Student: The target is shikimate kinase from an Actinomycetales bacterium: MRPLALVGPPGSGKTAVGRLVAERRGLTFVDLDEAVAERHGHLGDLLLEGGSAAVAERALSTLREVLAEGTVVAVSSAVAGGEAARSALHGADVVYLASDLAHTFRRSGLNAPQPVSLFGSRAVWKALLDERDPGYRSLAGTVVAVGSLGLEEVADAVEEAVPR

The starting minibinder is: NNSSPNAELIKVQDFGPDKDPIILAIFKLNPKVKIKSEKDADKEAKEIMKHFEIDKKAKYRVKYDKKTRELKIYLQ

Predicted complex (target, then binder):
């Protein structure tokens, strides 16, 4: 099976959906943010010391290491769009779990992190969504609008988009 | 609205696991705003956070780049 990569902002359900799809298909699940932390240490320290570019470089390097056949990867937001991301995701099925401000704030069934309010600020959250959306659409072969869907419904949609 | 009287929100990035993200919000400061110390940067960050309705309980750190006039607020 081709590698499966899930992209999307915080609260999109990448981790929960990715874990469920991997369980259903008997595949390995990797959370890229955790894999980066294991290899490179605390992400907050890395960000403060080396900036966002240092985190992005580590995330891309780690993604190339973990993206393998039989693997589902929840892709770190540190992997920005563009040619570097496209190159690192070459050969994978990429699914964008798309959300919007209204639905992200209301979802409770996806085990979405409470940080979707981004510390209470709708302006910050909207800026994050607007920043990420074009890049994710450029990377993805399929877009799944998560909307008000529950965890299992989103996982069903992902599996329909990706051949067994 | 991405603007306050003294600053414009120009970029937001997130890092780390979805359930405990680190948020980097980058603001371009109005040229009339002068940051001479870390205390100045923190004061401006607090005013920005109030304007953008960022939770008062949020833990944050601030870095200011004088060359670019960018105030970076790291939320966690």

Tutor: Every structure and binding outcome here comes from computer prediction, not measurement.

Student: What does p.Ala58Thr do in the first round?

Tutor: It is expected to give a stronger binder, and is carried forward. Both side chains touch target Phe119 from a binder loop, and the larger threonine may fit the ring more snugly. Elsewhere, binder Asp18 reaches target Pro10, while binder Gln13 and Ile54 lose contacts, so the cause is uncertain.

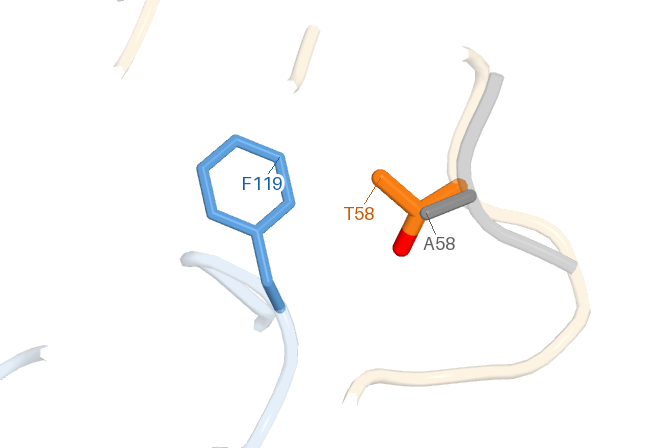
Binder p.Ala58Thr beside target Phe119, with the old side chain gray, the new one orange and target residues blue, as in all close-ups. In every panel, a dashed line is a polar contact in that particular model; the text follows the consensus of the predictions, so the two can differ.

Student: And p.Gly16Tyr/p.Tyr74Phe?

Tutor: A much weaker binder is expected. Gly16, in a loop, lies just within reach of target Asp33 and Leu43, and Tyr74, on a strand, rests against target Leu47 and Leu48. The variant cannot be placed reliably on the target, so its contacts cannot tell us which substitution matters.

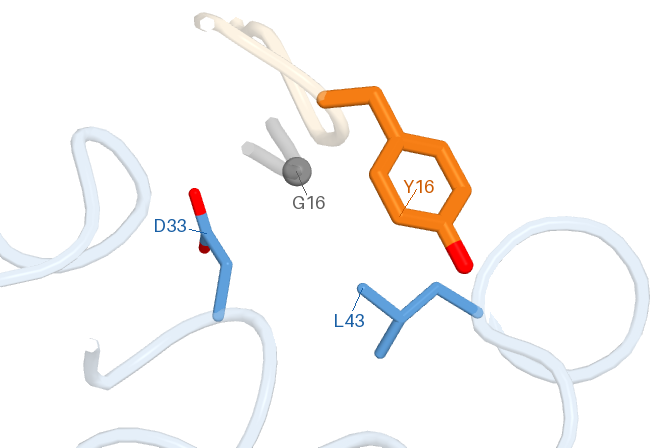
Binder p.Gly16Tyr with target Asp33 and Leu43.

Student: How does p.Asp18His fare?

Tutor: It is expected to be a far weaker binder. The loop aspartate forms a salt bridge with target Lys14, whereas histidine only grazes target Pro10, Gly11 and Thr15. Losing that charge pair is the likely cost.

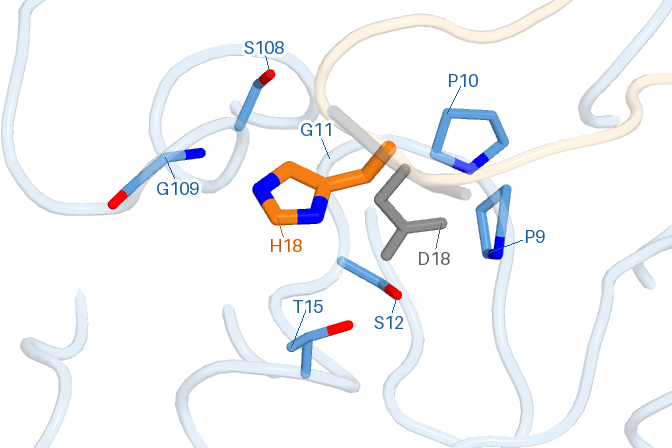
Binder p.Asp18His with target Pro10, Gly11 and Thr15.

Student: What about p.Asp14Gly/p.Asp18Glu?

Tutor: That design is expected to be a weaker binder. Glycine keeps a backbone hydrogen bond to target Ser77, but gives up Asp14's salt bridge with target Arg132 and its contacts with Pro10 and Leu128. The longer Glu18 bonds to the backbone of target Gly11 instead of pairing with Lys14. Either change could be responsible.

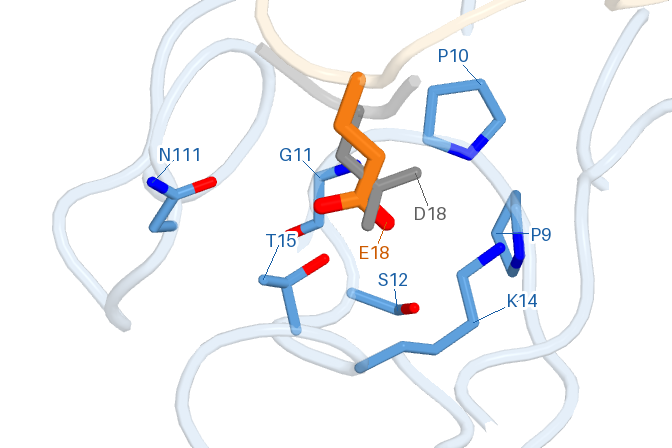
Binder p.Asp18Glu with target Pro10, Gly11 and Lys14.

Student: What comes of p.Val12Ala?

Tutor: We expect a stronger binder, so it joins Thr58 in the best design so far. On the first strand, alanine retains valine's contacts with target Ala127 and Leu128 but loses Val124. Binder Leu9 now reaches target Ala123 and Val124, suggesting that a smaller side chain lets the strand settle against this helix.

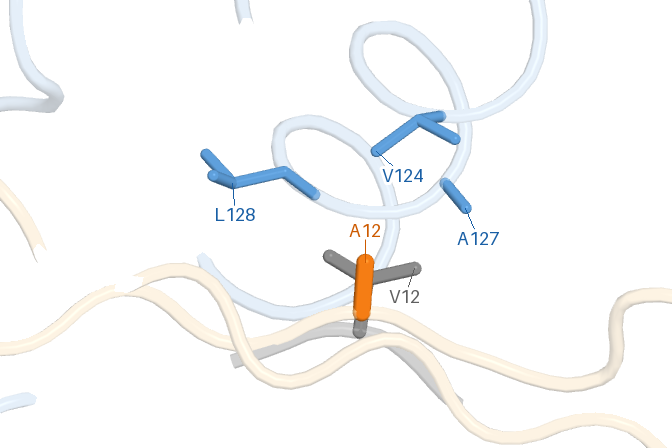
Binder p.Val12Ala with target Val124, Ala127 and Leu128.

Student: And the round with p.Phe15Tyr/p.Asn30Lys?

Tutor: This is expected to be a stronger binder, and both substitutions stay. Tyrosine occupies phenylalanine's largely nonpolar site among target Leu47, Ser52, Val55 and Ala78. Binder loop position 30 has no lasting target contact either way. Binder Asp18 gains a hydrogen bond to the backbone of target Thr15, but neither substitution can be credited separately.

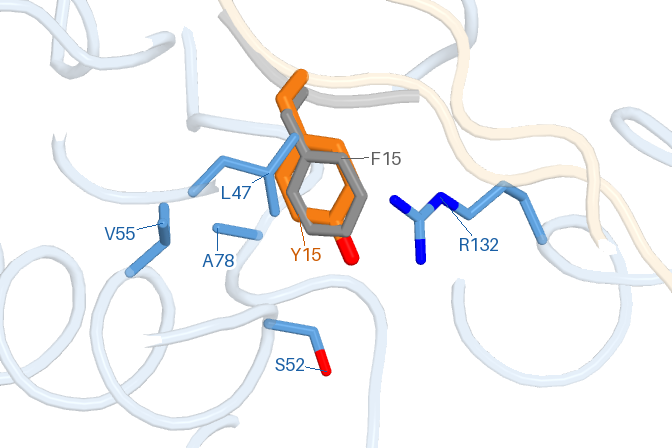
Binder p.Phe15Tyr with target Leu47, Ser52, Val55 and Ala78.

Student: Where does p.Lys11Arg/p.Asp18Lys lead?

Tutor: To a design expected to be a much weaker binder. Arg11 lies against target Glu131, as lysine does. Lys18 merely brushes target Thr15, without aspartate's hydrogen bond or its salt bridge to Lys14, which makes it the likelier cause.

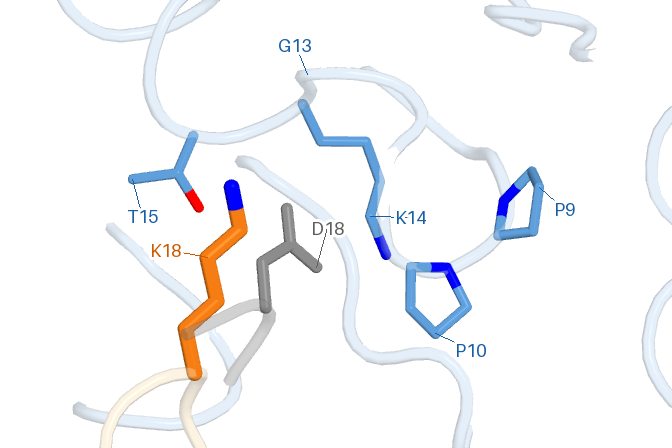
Binder p.Asp18Lys with target Lys14 and Thr15.

Student: And p.Asp18Lys alone?

Tutor: It too is expected to be a far weaker binder, so this substitution suffices. A positive charge now sits near target Lys14, presumably turning attraction into repulsion. Binder Pro21 also loses target Pro10, and binder Ile23 loses target Leu128.

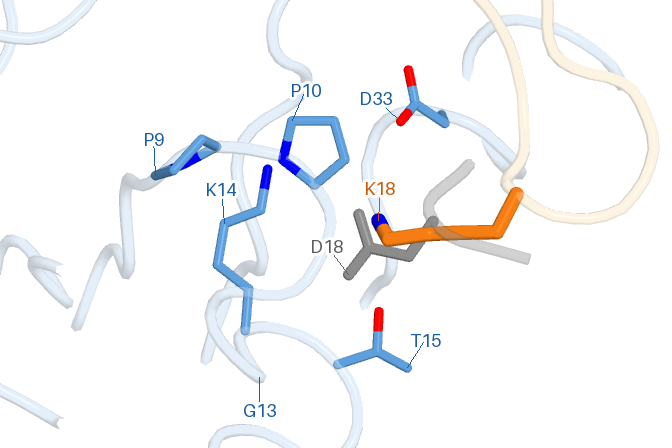
Binder p.Asp18Lys with target Lys14, Thr15 and Asp33.

Student: What happens with p.Gln13Glu/p.Glu47Lys?

Tutor: Expected binding is about the same, and the best design so far stands. On the first strand, Gln13's hydrogen bond to target Glu131 gives way to a like-charge encounter, though contact with target Arg132 persists. Binder helix position 47 makes no steady contact before or after.

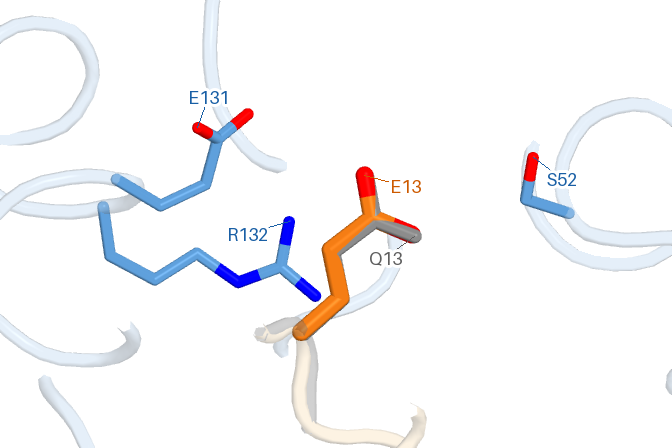
Binder p.Gln13Glu with target Glu131 and Arg132.

Student: How about p.Ile23Val/p.Asp55Gln?

Tutor: The pair is expected to make a weaker binder. On the second strand, Ile23 spans target Phe119 and Leu128, while the shorter valine reaches only Phe119. Gln55 preserves its loop's backbone hydrogen bond with Phe119 and adds contact with target Gly120. Reduced hydrophobic contact is a plausible cause, though the substitutions are not separated.

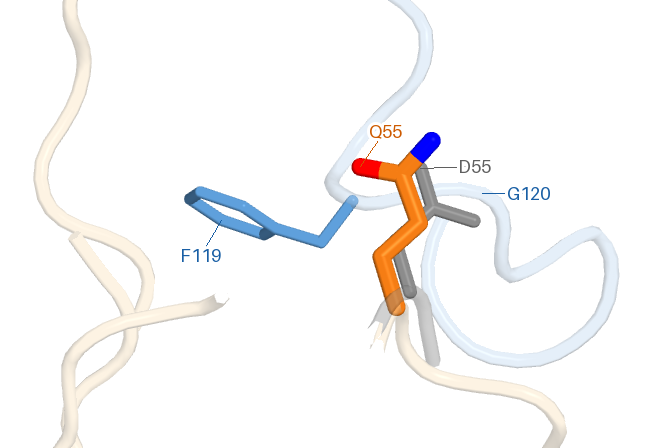
Binder p.Asp55Gln with target Phe119 and Gly120.

Student: What does p.Asp18Tyr/p.Tyr74Arg give?

Tutor: A far weaker binder is the expectation. Tyr18 has no stable target contact, so the Lys14 salt bridge disappears again. Arg74 keeps target Leu48 and trades Leu47 for Gly44 and a salt bridge with Asp45. That new pairing apparently cannot offset the losses.

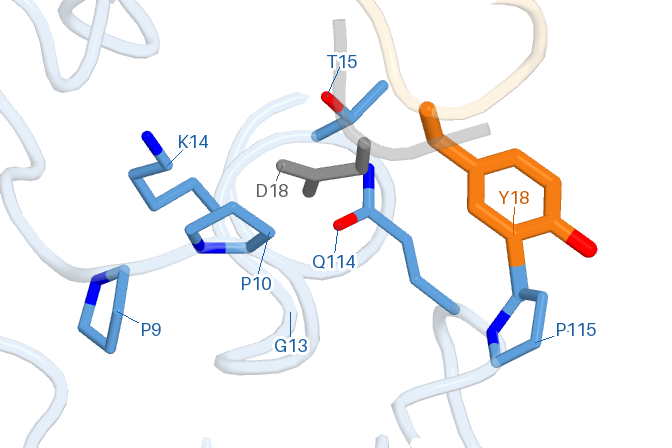
Binder p.Asp18Tyr with target Lys14 and Thr15.

Student: And p.Gly16Ala?

Tutor: This is expected to be a much weaker binder. As with tyrosine here, no dependable bound arrangement emerges. Since even a methyl group has this effect, the loop probably needs glycine's backbone freedom, or has no room beside target Asp33 and Leu43.

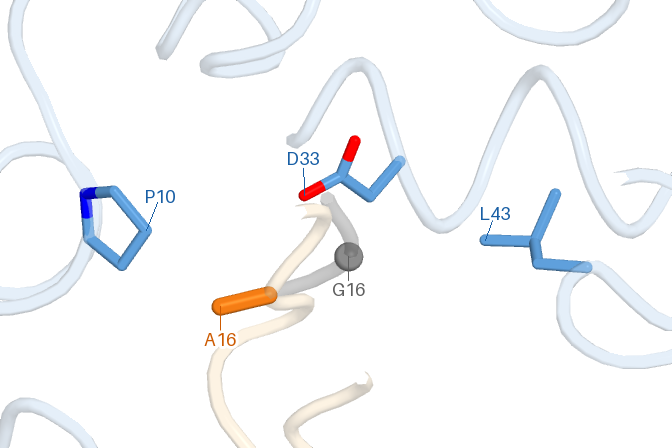
Binder p.Gly16Ala with target Pro10, Asp33 and Leu43.

Student: What about p.Tyr74Phe by itself?

Tutor: It is expected to bind about as well, and is not kept. Either ring rests on target Leu47 and Leu48, so the hydroxyl seems dispensable. That points to p.Gly16Tyr as the trouble in the earlier pair.

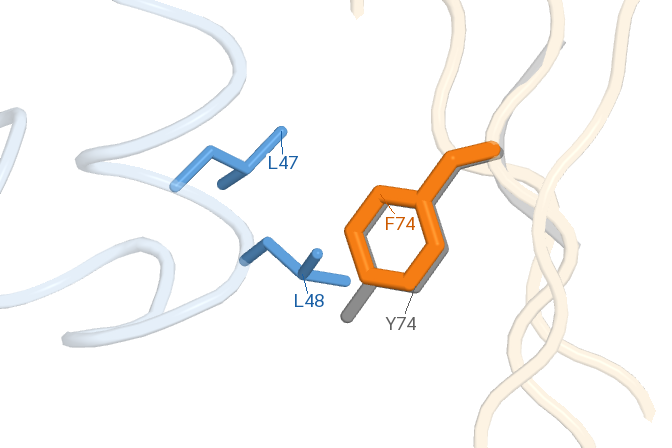
Binder p.Tyr74Phe with target Leu47 and Leu48.

Student: How does p.Gln13Val/p.Lys63Tyr turn out?

Tutor: We expect a weaker binder. Val13 still touches target Glu131 and Arg132 but cannot make glutamine's hydrogen bond. On the third strand, Lys63 lies along target Leu48 and bonds to its backbone, whereas tyrosine does neither. Binder Lys11 gains a salt bridge with Glu131, seemingly too little to compensate.

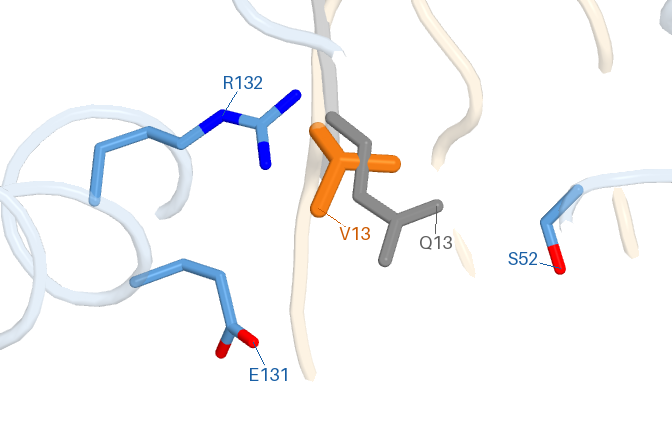
Binder p.Gln13Val with target Glu131 and Arg132.

Student: And p.Asp55Glu?

Tutor: Expected strength hardly changes, so it is not adopted. Like glutamine, glutamate keeps the backbone bond with target Phe119 and adds Gly120. A bond between backbones may explain the tolerance, which hints that Val23 accounts for the earlier decline.

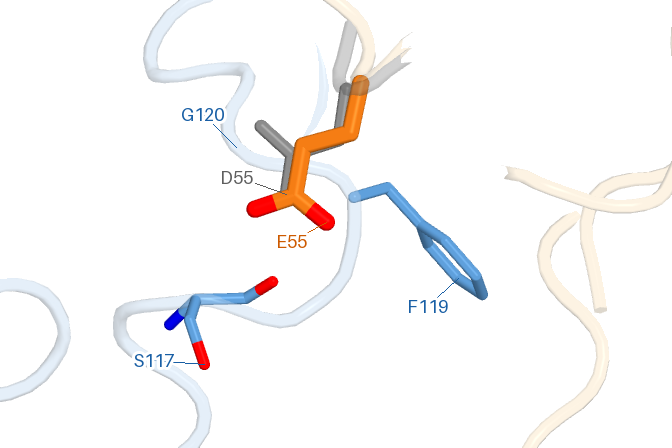
Binder p.Asp55Glu with target Phe119 and Gly120.

Student: What does p.Gln13Glu do alone?

Tutor: It is expected to be a comparable binder, and Gln13 stays. The hydrogen bond to target Glu131 again goes, but nearby target Arg132 may offset the repulsion. That bond looks optional, making Lys63 the likelier important loss in p.Gln13Val/p.Lys63Tyr.

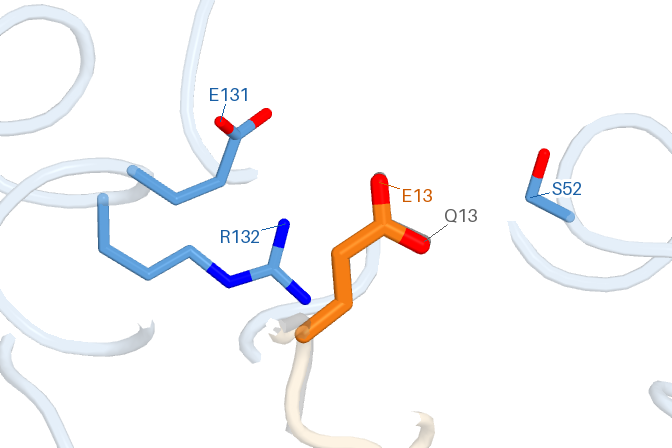
Binder p.Gln13Glu with target Ser52, Glu131 and Arg132.

Student: And p.Glu53Arg/p.Leu75Ala?

Tutor: The result is expected to be a far weaker binder. Binder loop position 53 only skims target Phe119 and Gly120 with either side chain. On the fourth strand, Leu75 presses against Phe119, which alanine scarcely reaches. Lost hydrophobic cover is the likelier explanation, though the charge reversal may contribute.

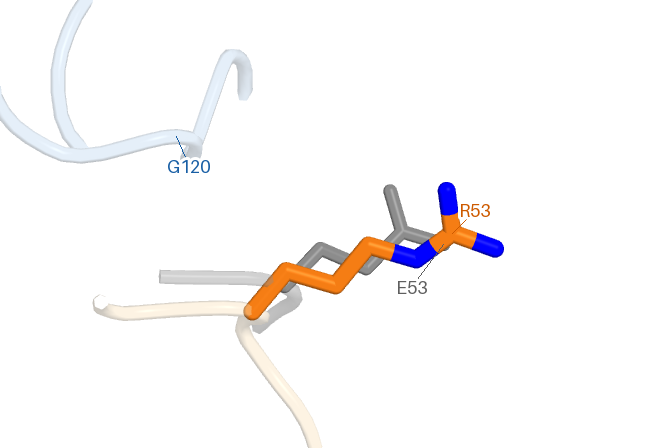
Binder p.Glu53Arg with target Gly120.

Student: Which design is best overall?

Tutor: The one carrying p.Val12Ala/p.Phe15Tyr/p.Asn30Lys/p.Ala58Thr, expected to be a much stronger binder than the start, with a confidently modelled interface: NNSSPNAELIKAQDYGPDKDPIILAIFKLKPKVKIKSEKDADKEAKEIMKHFEIDKKTKYRVKYDKKTRELKIYLQ

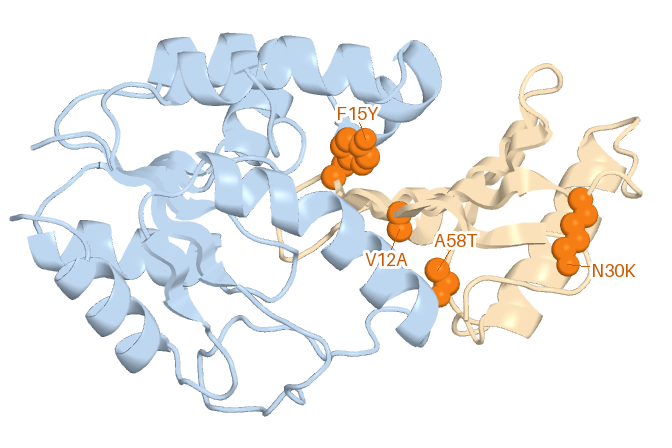
The final complex, with the target pale blue, the binder pale orange and side chains that differ from the start as orange spheres.

Student: What does this target want from a binder?

Tutor: The predictions favor aspartate at binder position 18, paired with target Lys14, and glycine at 16. They probably also favor Asp14 facing target Arg132, Lys63 at the backbone of target Leu48, and Ile23 and Leu75 joining Thr58 around target Phe119. A small residue suits binder position 12, with Leu9 against the same target helix, while aromatic rings at 15 and 74 suit the patch around target Leu47. Binder positions 13 and 55 tolerate glutamate.

They argue most clearly against any side chain at 16 and against positive or aromatic residues at 18. Less certainly, since those substitutions come in pairs, they discourage removing Asp14, replacing Lys63, or shortening the hydrophobic side chains around target Phe119.